# Design review: a minibinder against a bacterial cysteine-rich CPCC domain-containing protein

The target was a bacterial cysteine-rich CPCC domain-containing protein.

Target sequence: MGNTKLCCACAAPLTPDFVGPNPNCCRHCTDEQGNVRPRETIQAGLAQWFRTWQPNLDDETAMVRAEHYMKAMPHWA

Starting binder sequence: GYKELKEEALRLGRETVKNLPSAEEVVKIGSNLIDKAKEILGDEKVSKELDNLKDNLIKEAKKSQAMAIRLFLMIVALIKNAVDKKQ

Modelled complex:
Amino acid sequence: MGNTKLCCACAAPLTPDFVGPNPNCCRHCTDEQGNVRPRETIQAGLAQWFRTWQPNLDDETAMVRAEHYMKAMPHWA
Amino acid sequence: GYKELKEEALRLGRETVKNLPSAEEVVKIGSNLIDKAKEILGDEKVSKELDNLKDNLIKEAKKSQAMAIRLFLMIVALIKNAVDKKQ
Repeated sequence: MGNTKLCCACAAPLTPDFVGPNPNCCRHCTDEQGNVRPRETIQAGLAQWFRTWQPNLDDETAMVRAEHYMKAMPHWA
Repeated sequence: GYKELKEEALRLGRETVKNLPSAEEVVKIGSNLIDKAKEILGDEKVSKELDNLKDNLIKEAKKSQAMAIRLFLMIVALIKNAVDKKQ
């Protein structure tokens, strides 16, 4: 199958569309220098991604769940 | 109980990210965890959310291991949140 390497901060697949200057993190989770963005920024992005799967999910719940999701990530553990 | 469900879900989430199991294995793990969560939580709203995410997991796993893992982690997050609300 394809390459299964995942972003250390959000688990996005590290395909050519997602790779950035940090080889372990996707370009949505890093700045131009490869530093991982603030925790709250990544949390907000994940919360919005959850709502694409669950459109009726309220923002507060999505943010709490994003925090829980992040705790499984190597970077945030 | 609730505490054990939460701890199992979190452990499985960390193990899945570390070990990168096949999409088929992620579906098995996720389906089993969802069945346990529905039984232990006994909450109709949560059960409907879990059923919806289970359907998405099965569908997306046919396309992508990475997406199966990401959806599984959403399921883990949902379960933890639901357990925290029960405690």

All structures were computed models of binder and target together, and all outcomes were predicted from them rather than measured.

## E49→Y and K85→T

The first design made two replacements in the starting binder, which served as the template. E49, on helix 3, had hydrogen-bonded to target Q54 and formed a salt bridge with target R65, while K85, on helix 4, had only grazed target T61.

Predicted affinity was far lower, and the binder could not be placed reliably. Loss of the salt bridge was a plausible cause, but the two effects could not be separated.

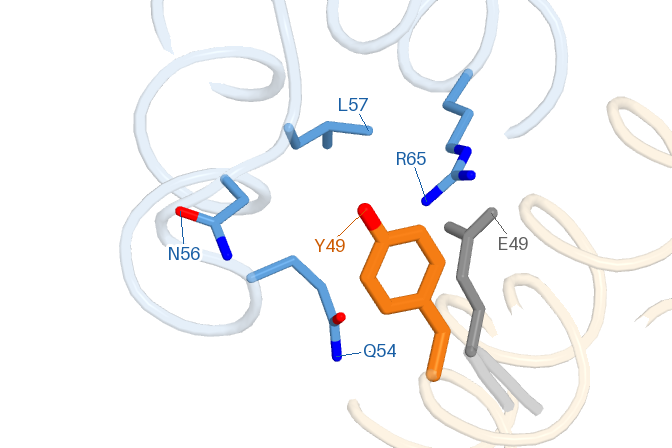
E49→Y is shown near target Q54 and R65, with the old side chain gray, the new one orange and target residues blue. Each close-up shows one of several predicted models, with close polar atoms joined by dashes; a bond that most other predictions lack is treated as absent in the text.

## E49→Y and R70→V

The same tyrosine was paired with a valine on helix 4. Binder R70 had hydrogen-bonded to the target's C10 backbone and to Y69, and lain against its A11, A12 and W49.

The pair was computed to be highly unfavorable and gave no dependable complex. Valine lacks arginine's reach and side-chain hydrogen bonds, though E49→Y might have caused the loss by itself.

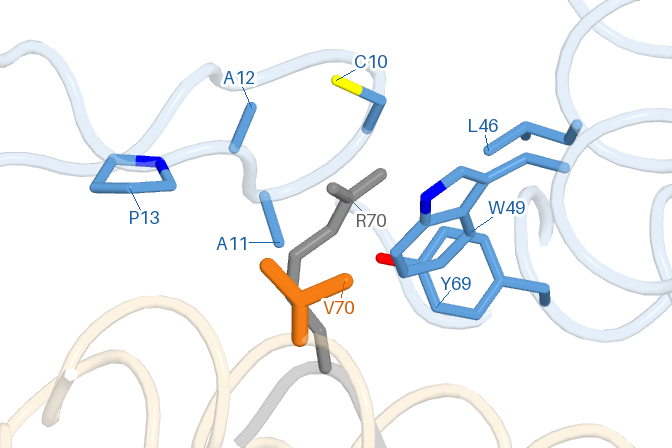
R70→V is shown with target C10, A11, A12, W49 and Y69.

## E49→S and L78→I

Both replacements involved partners of target R65: binder E49 had paired with its charge, and binder L78 had rested against it.

Together they were predicted to be very harmful, leaving the binding geometry uncertain. Removing the charge and moving a side-chain branch closer to the backbone may both have disturbed the fit around the arginine.

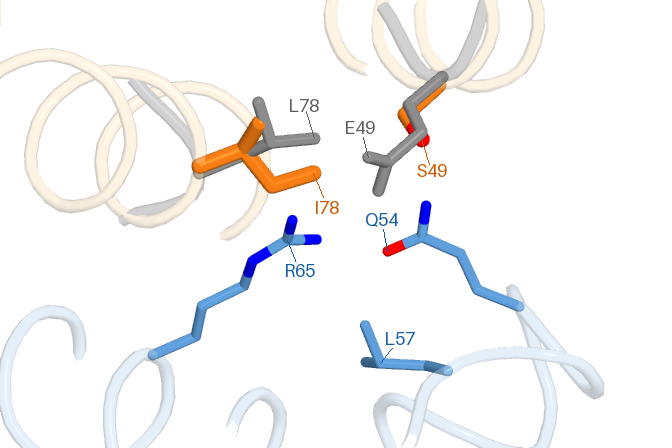
E49→S and L78→I are overlaid on the template's pose beside target Q54, L57 and R65.

## N81→D

Binder N81, which also lay against target R65, became aspartate. Predicted affinity hardly moved, and the template was retained.

D81 kept the contact and added a salt bridge to that arginine. With binder E49 already there, another acid may have gained too little to outweigh the cost of shedding water.

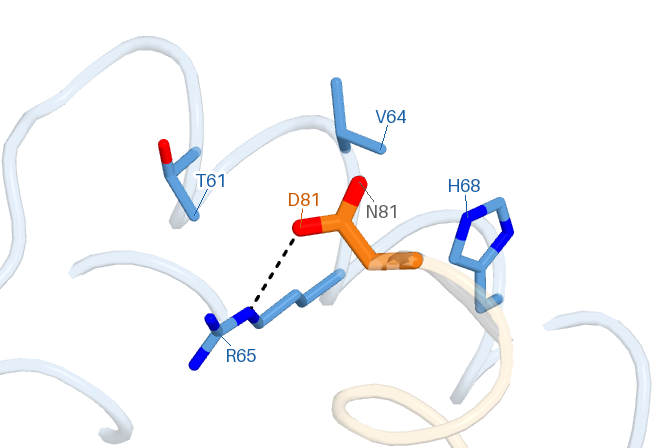
N81→D is shown with target T61, V64, R65 and H68.

## Q65→P

On helix 4, proline replaced binder Q65, which had brushed target T4. The replacement was predicted to be harmless but was not adopted.

P65 made no lasting contact with the target. Proline often disrupts helices, but a position near the start of one probably made it tolerable.

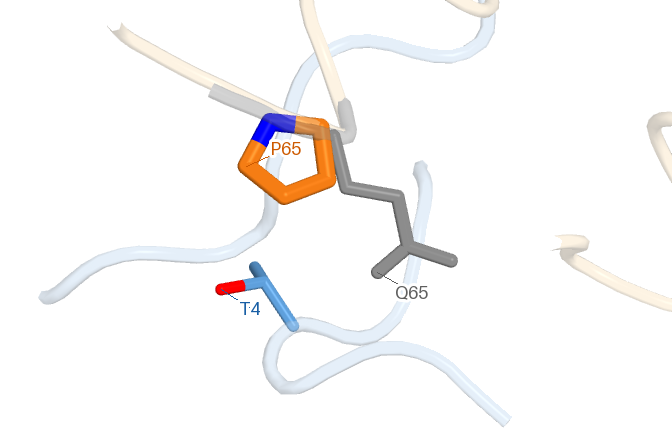
Q65→P is shown beside target T4.

## M74→A

Binder M74, on helix 4, had nestled against the target's aromatic W49, F50 and W53. Shortening it to alanine gave much lower predicted affinity.

No trustworthy arrangement of the two chains emerged. Methionine's long, flexible side chain fits well against aromatic rings, and a methyl group likely left that space unfilled.

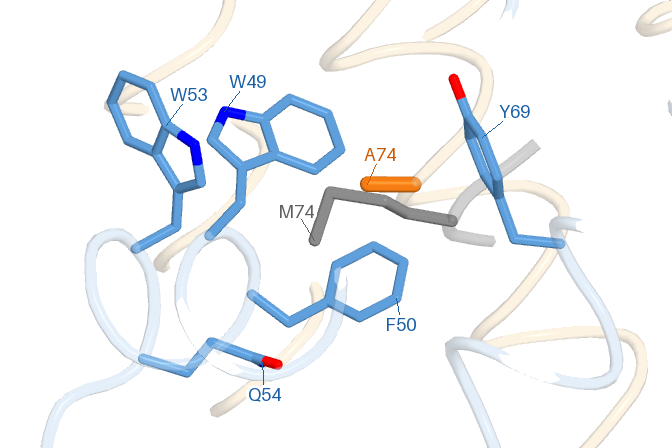
M74→A is shown with target W49, F50 and W53.

## E60→Q

This design removed the charge from binder E60, a helix 3 residue lying against target W53. The change was computed to be neutral, so the template stayed as it was.

Q60 still met the tryptophan, and binder V17 gained a contact with target A72. The similar shape of the two side chains seemed to matter more than their charge.

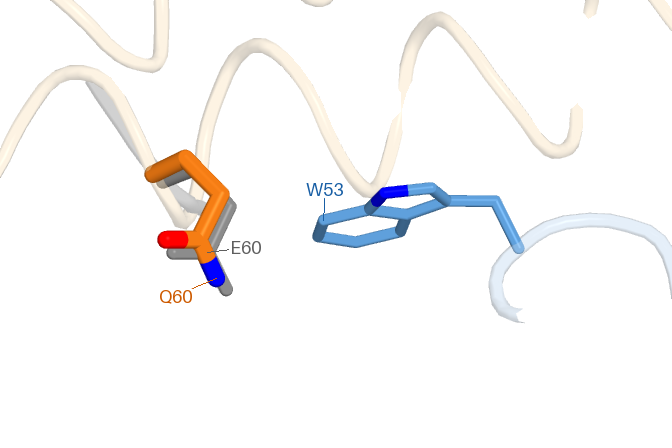
E60→Q is shown beside target W53.

## E49→S

Here the only replacement was serine for binder E49, the partner of target Q54 and R65. Predicted affinity was lower.

S49 had a backbone hydrogen bond with target Q54, but the salt bridge was gone, and binder N81 also lost contact with target R65. This pointed to a real role for the acid. The larger drop in the earlier pairing suggested that L78→I had added a cost, at least alongside serine.

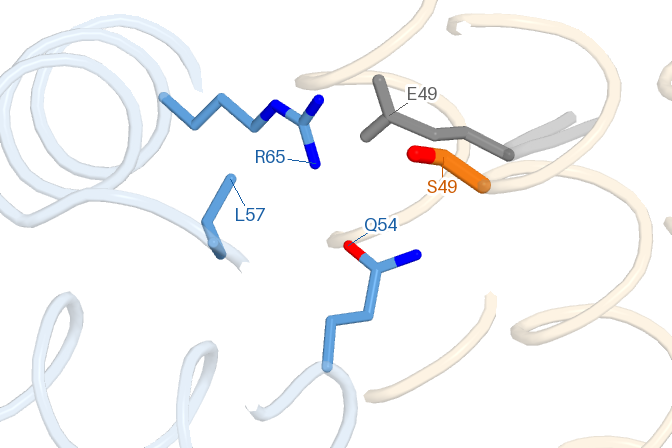
E49→S is shown with target Q54, L57 and R65.

## G13→A

On helix 1, alanine replaced binder G13, which had made only glancing contact with target A72. The replacement was predicted to be helpful, and this design became the template.

A13 itself still only skimmed that residue. However, binder L10 now met target K71 and A72, and binder R14 hydrogen-bonded to the target's K71 backbone, while binder M67 lost contact with target W49. Alanine favors a helix more than glycine does, so it may have steadied helix 1 and positioned its neighbors.

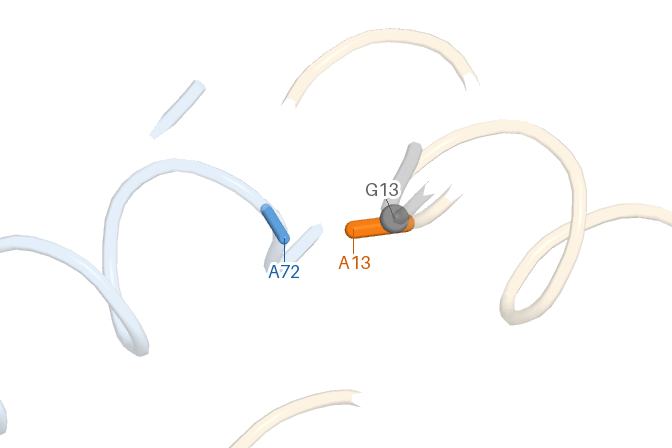
G13→A is shown beside target A72.

## E49→K

In the new template, binder E49 still engaged target Q54 and R65. Reversing its charge with lysine was computed to be strongly unfavorable.

K49 put a positive charge close to target R65. Contacts also disappeared between binder M74 and target Q54, and between binder N81 and target V64. Repulsion on top of a lost salt bridge would explain why lysine cost more than serine had.

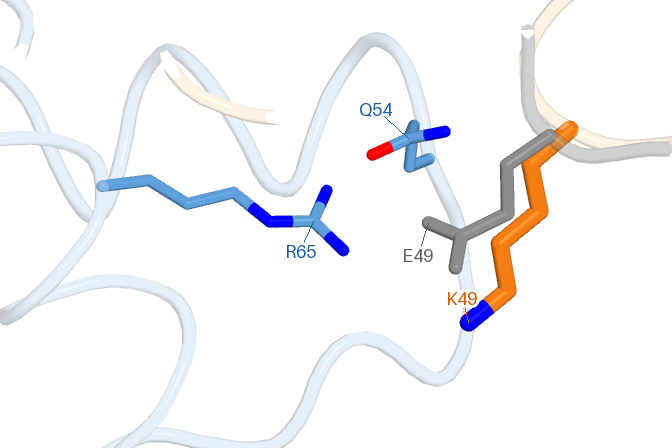
E49→K is shown with target Q54 and R65.

## A77→K

Lysine replaced binder A77, which had sat on helix 4 against target R65, H68 and Y69. Predicted affinity was far lower.

The model offered no reliable placement of the binder. A long, positive side chain was probably hard to accommodate in a snug site bordered by an arginine.

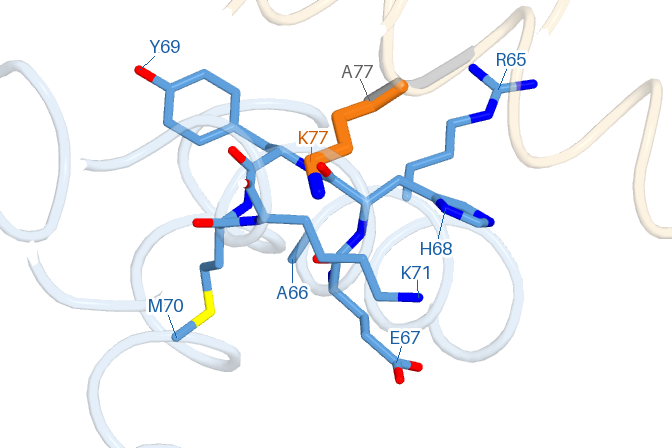
A77→K is overlaid on the template's pose near target R65, H68 and Y69.

## L53→M

Binder L53, on helix 3, had leaned on target Q54. Methionine there left predicted affinity about the same and was not carried forward.

M53 kept that contact amid several shifts elsewhere: binder N81 gained a hydrogen bond to target R65, for example, while binder L10 lost target A72. Either nonpolar side chain appeared adequate.

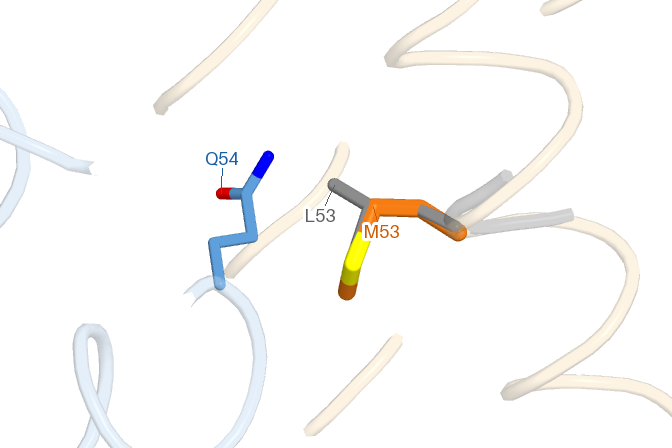
L53→M is shown beside target Q54.

## E60→Q and K80→G

This design combined replacements at binder E60, which lay against target W53, and binder K80, which lay against target H68. Predicted affinity was higher, and both entered the template.

Q60 kept its contact, G80 scarcely reached the histidine, and binder K6 came near the like-charged target K71. These contacts did not explain the gain. E60→Q had been neutral on the earlier template, which hinted at K80→G or the combination, but the glycine was never tested alone.

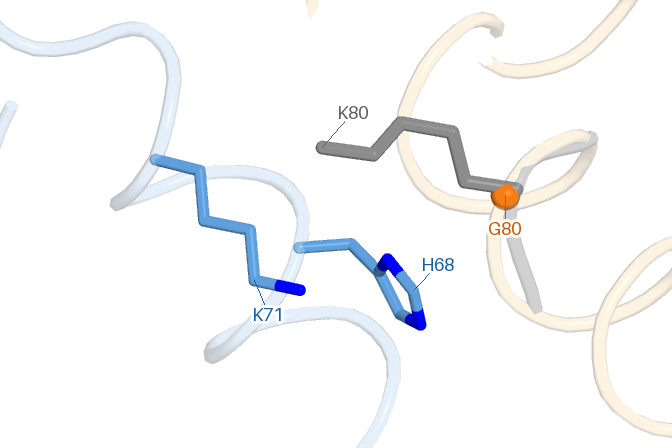
K80→G is shown with target H68 and K71.

## G1→S and L20→K

Two binder loop residues were replaced: G1 had no persistent contact with the target, and L20 touched target L6. The pair was predicted to be harmless, with no gain to carry forward.

S1 stayed out of the interface and K20 still met target L6, although binder Q65 lost a hydrogen bond to target T4. Lysine's hydrocarbon stem probably stood in for leucine.

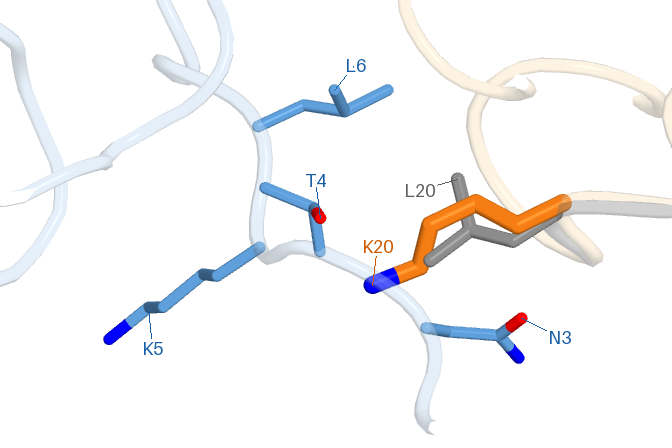
L20→K is shown with target N3, T4, K5 and L6.

## L73→Y and A77→G

On helix 4, binder L73 had contacted target Y69 and M73, and binder A77 had fitted against target R65, H68 and Y69. Enlarging the first to tyrosine and shrinking the second to glycine was computed to be unfavorable.

Y73 kept its partners and reached target A11, and binder M67 regained target W49, but G77 only grazed the alanine's former partners. Looser packing or a less stable helix at G77 could have been responsible, as could the tyrosine's bulk.

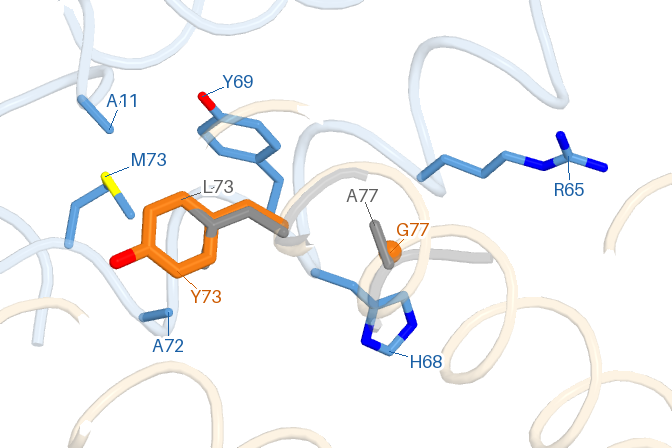
L73→Y and A77→G are shown with target A11, R65, H68, Y69 and M73.

## L20→K

Binder L20, in contact with target L6, was changed to lysine on its own. Predicted affinity was essentially unchanged, and the template kept its leucine.

K20 preserved the contact and hydrogen-bonded to the backbone of target T4, while binder Q65 lost its bond to that threonine. The exchange may simply have balanced out.

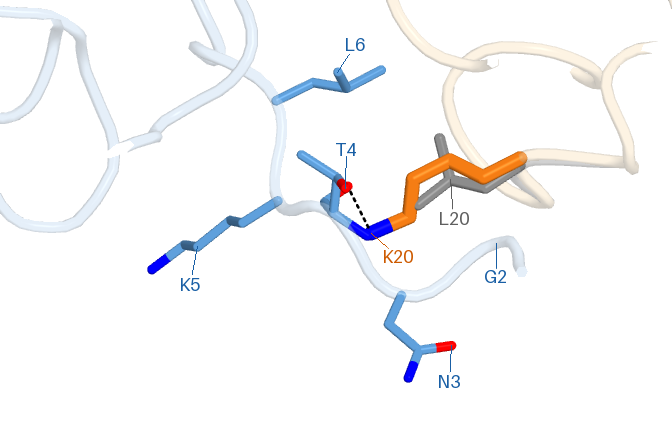
L20→K is shown with target G2, N3, T4, K5 and L6.

## N56→L

Leucine replaced binder N56, which had rested on target W53 from helix 3. The replacement was computed to be neutral and was not kept.

L56 met the same ring. Binder M74 gained contact with target W49, while binder N81 lost target R65. A more hydrophobic side chain apparently offered no net advantage here.

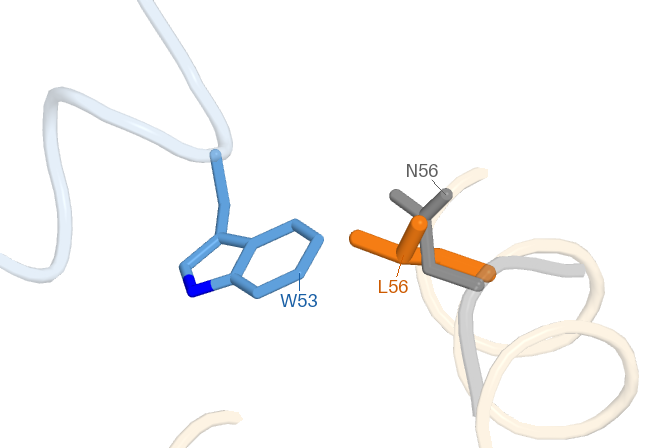
N56→L is shown beside target W53.

## The design with G13→A, E60→Q and K80→G

The best design carried these three replacements. Its predicted affinity was far higher than that of the starting binder, and its interface was modeled with confidence.

Final binder sequence: GYKELKEEALRLARETVKNLPSAEEVVKIGSNLIDKAKEILGDEKVSKELDNLKDNLIKQAKKSQAMAIRLFLMIVALIGNAVDKKQ

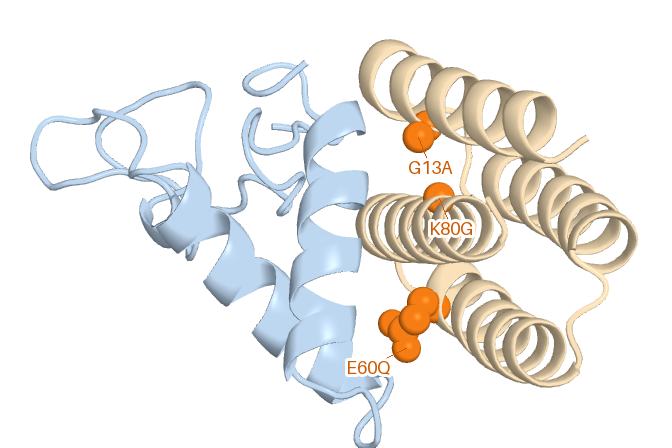
The whole final complex is shown with the target pale blue, the binder pale orange and the side chains at G13→A, E60→Q and K80→G as orange spheres.

The predictions favored an interface centered on binder helix 4, with a long nonpolar side chain at M74 against the target's aromatic patch around F50 and W53, and a compact alanine at position 77 against target R65, H68 and Y69. Binder R70, L73 and L78 also lined this face and seemed worth keeping, although each was replaced only in combination. On helix 3, the models preferred an acid at binder position 49, facing target Q54 and R65.

The predicted gains came from around this core: alanine at binder position 13, and Q60 together with G80. Binder positions 20, 53, 56, 65 and 81 accepted the replacements tried without benefit, even where a salt bridge or hydrogen bond appeared. The predictions argued against removing or reversing the charge of binder E49, truncating M74, or putting a long, positive side chain in place of A77.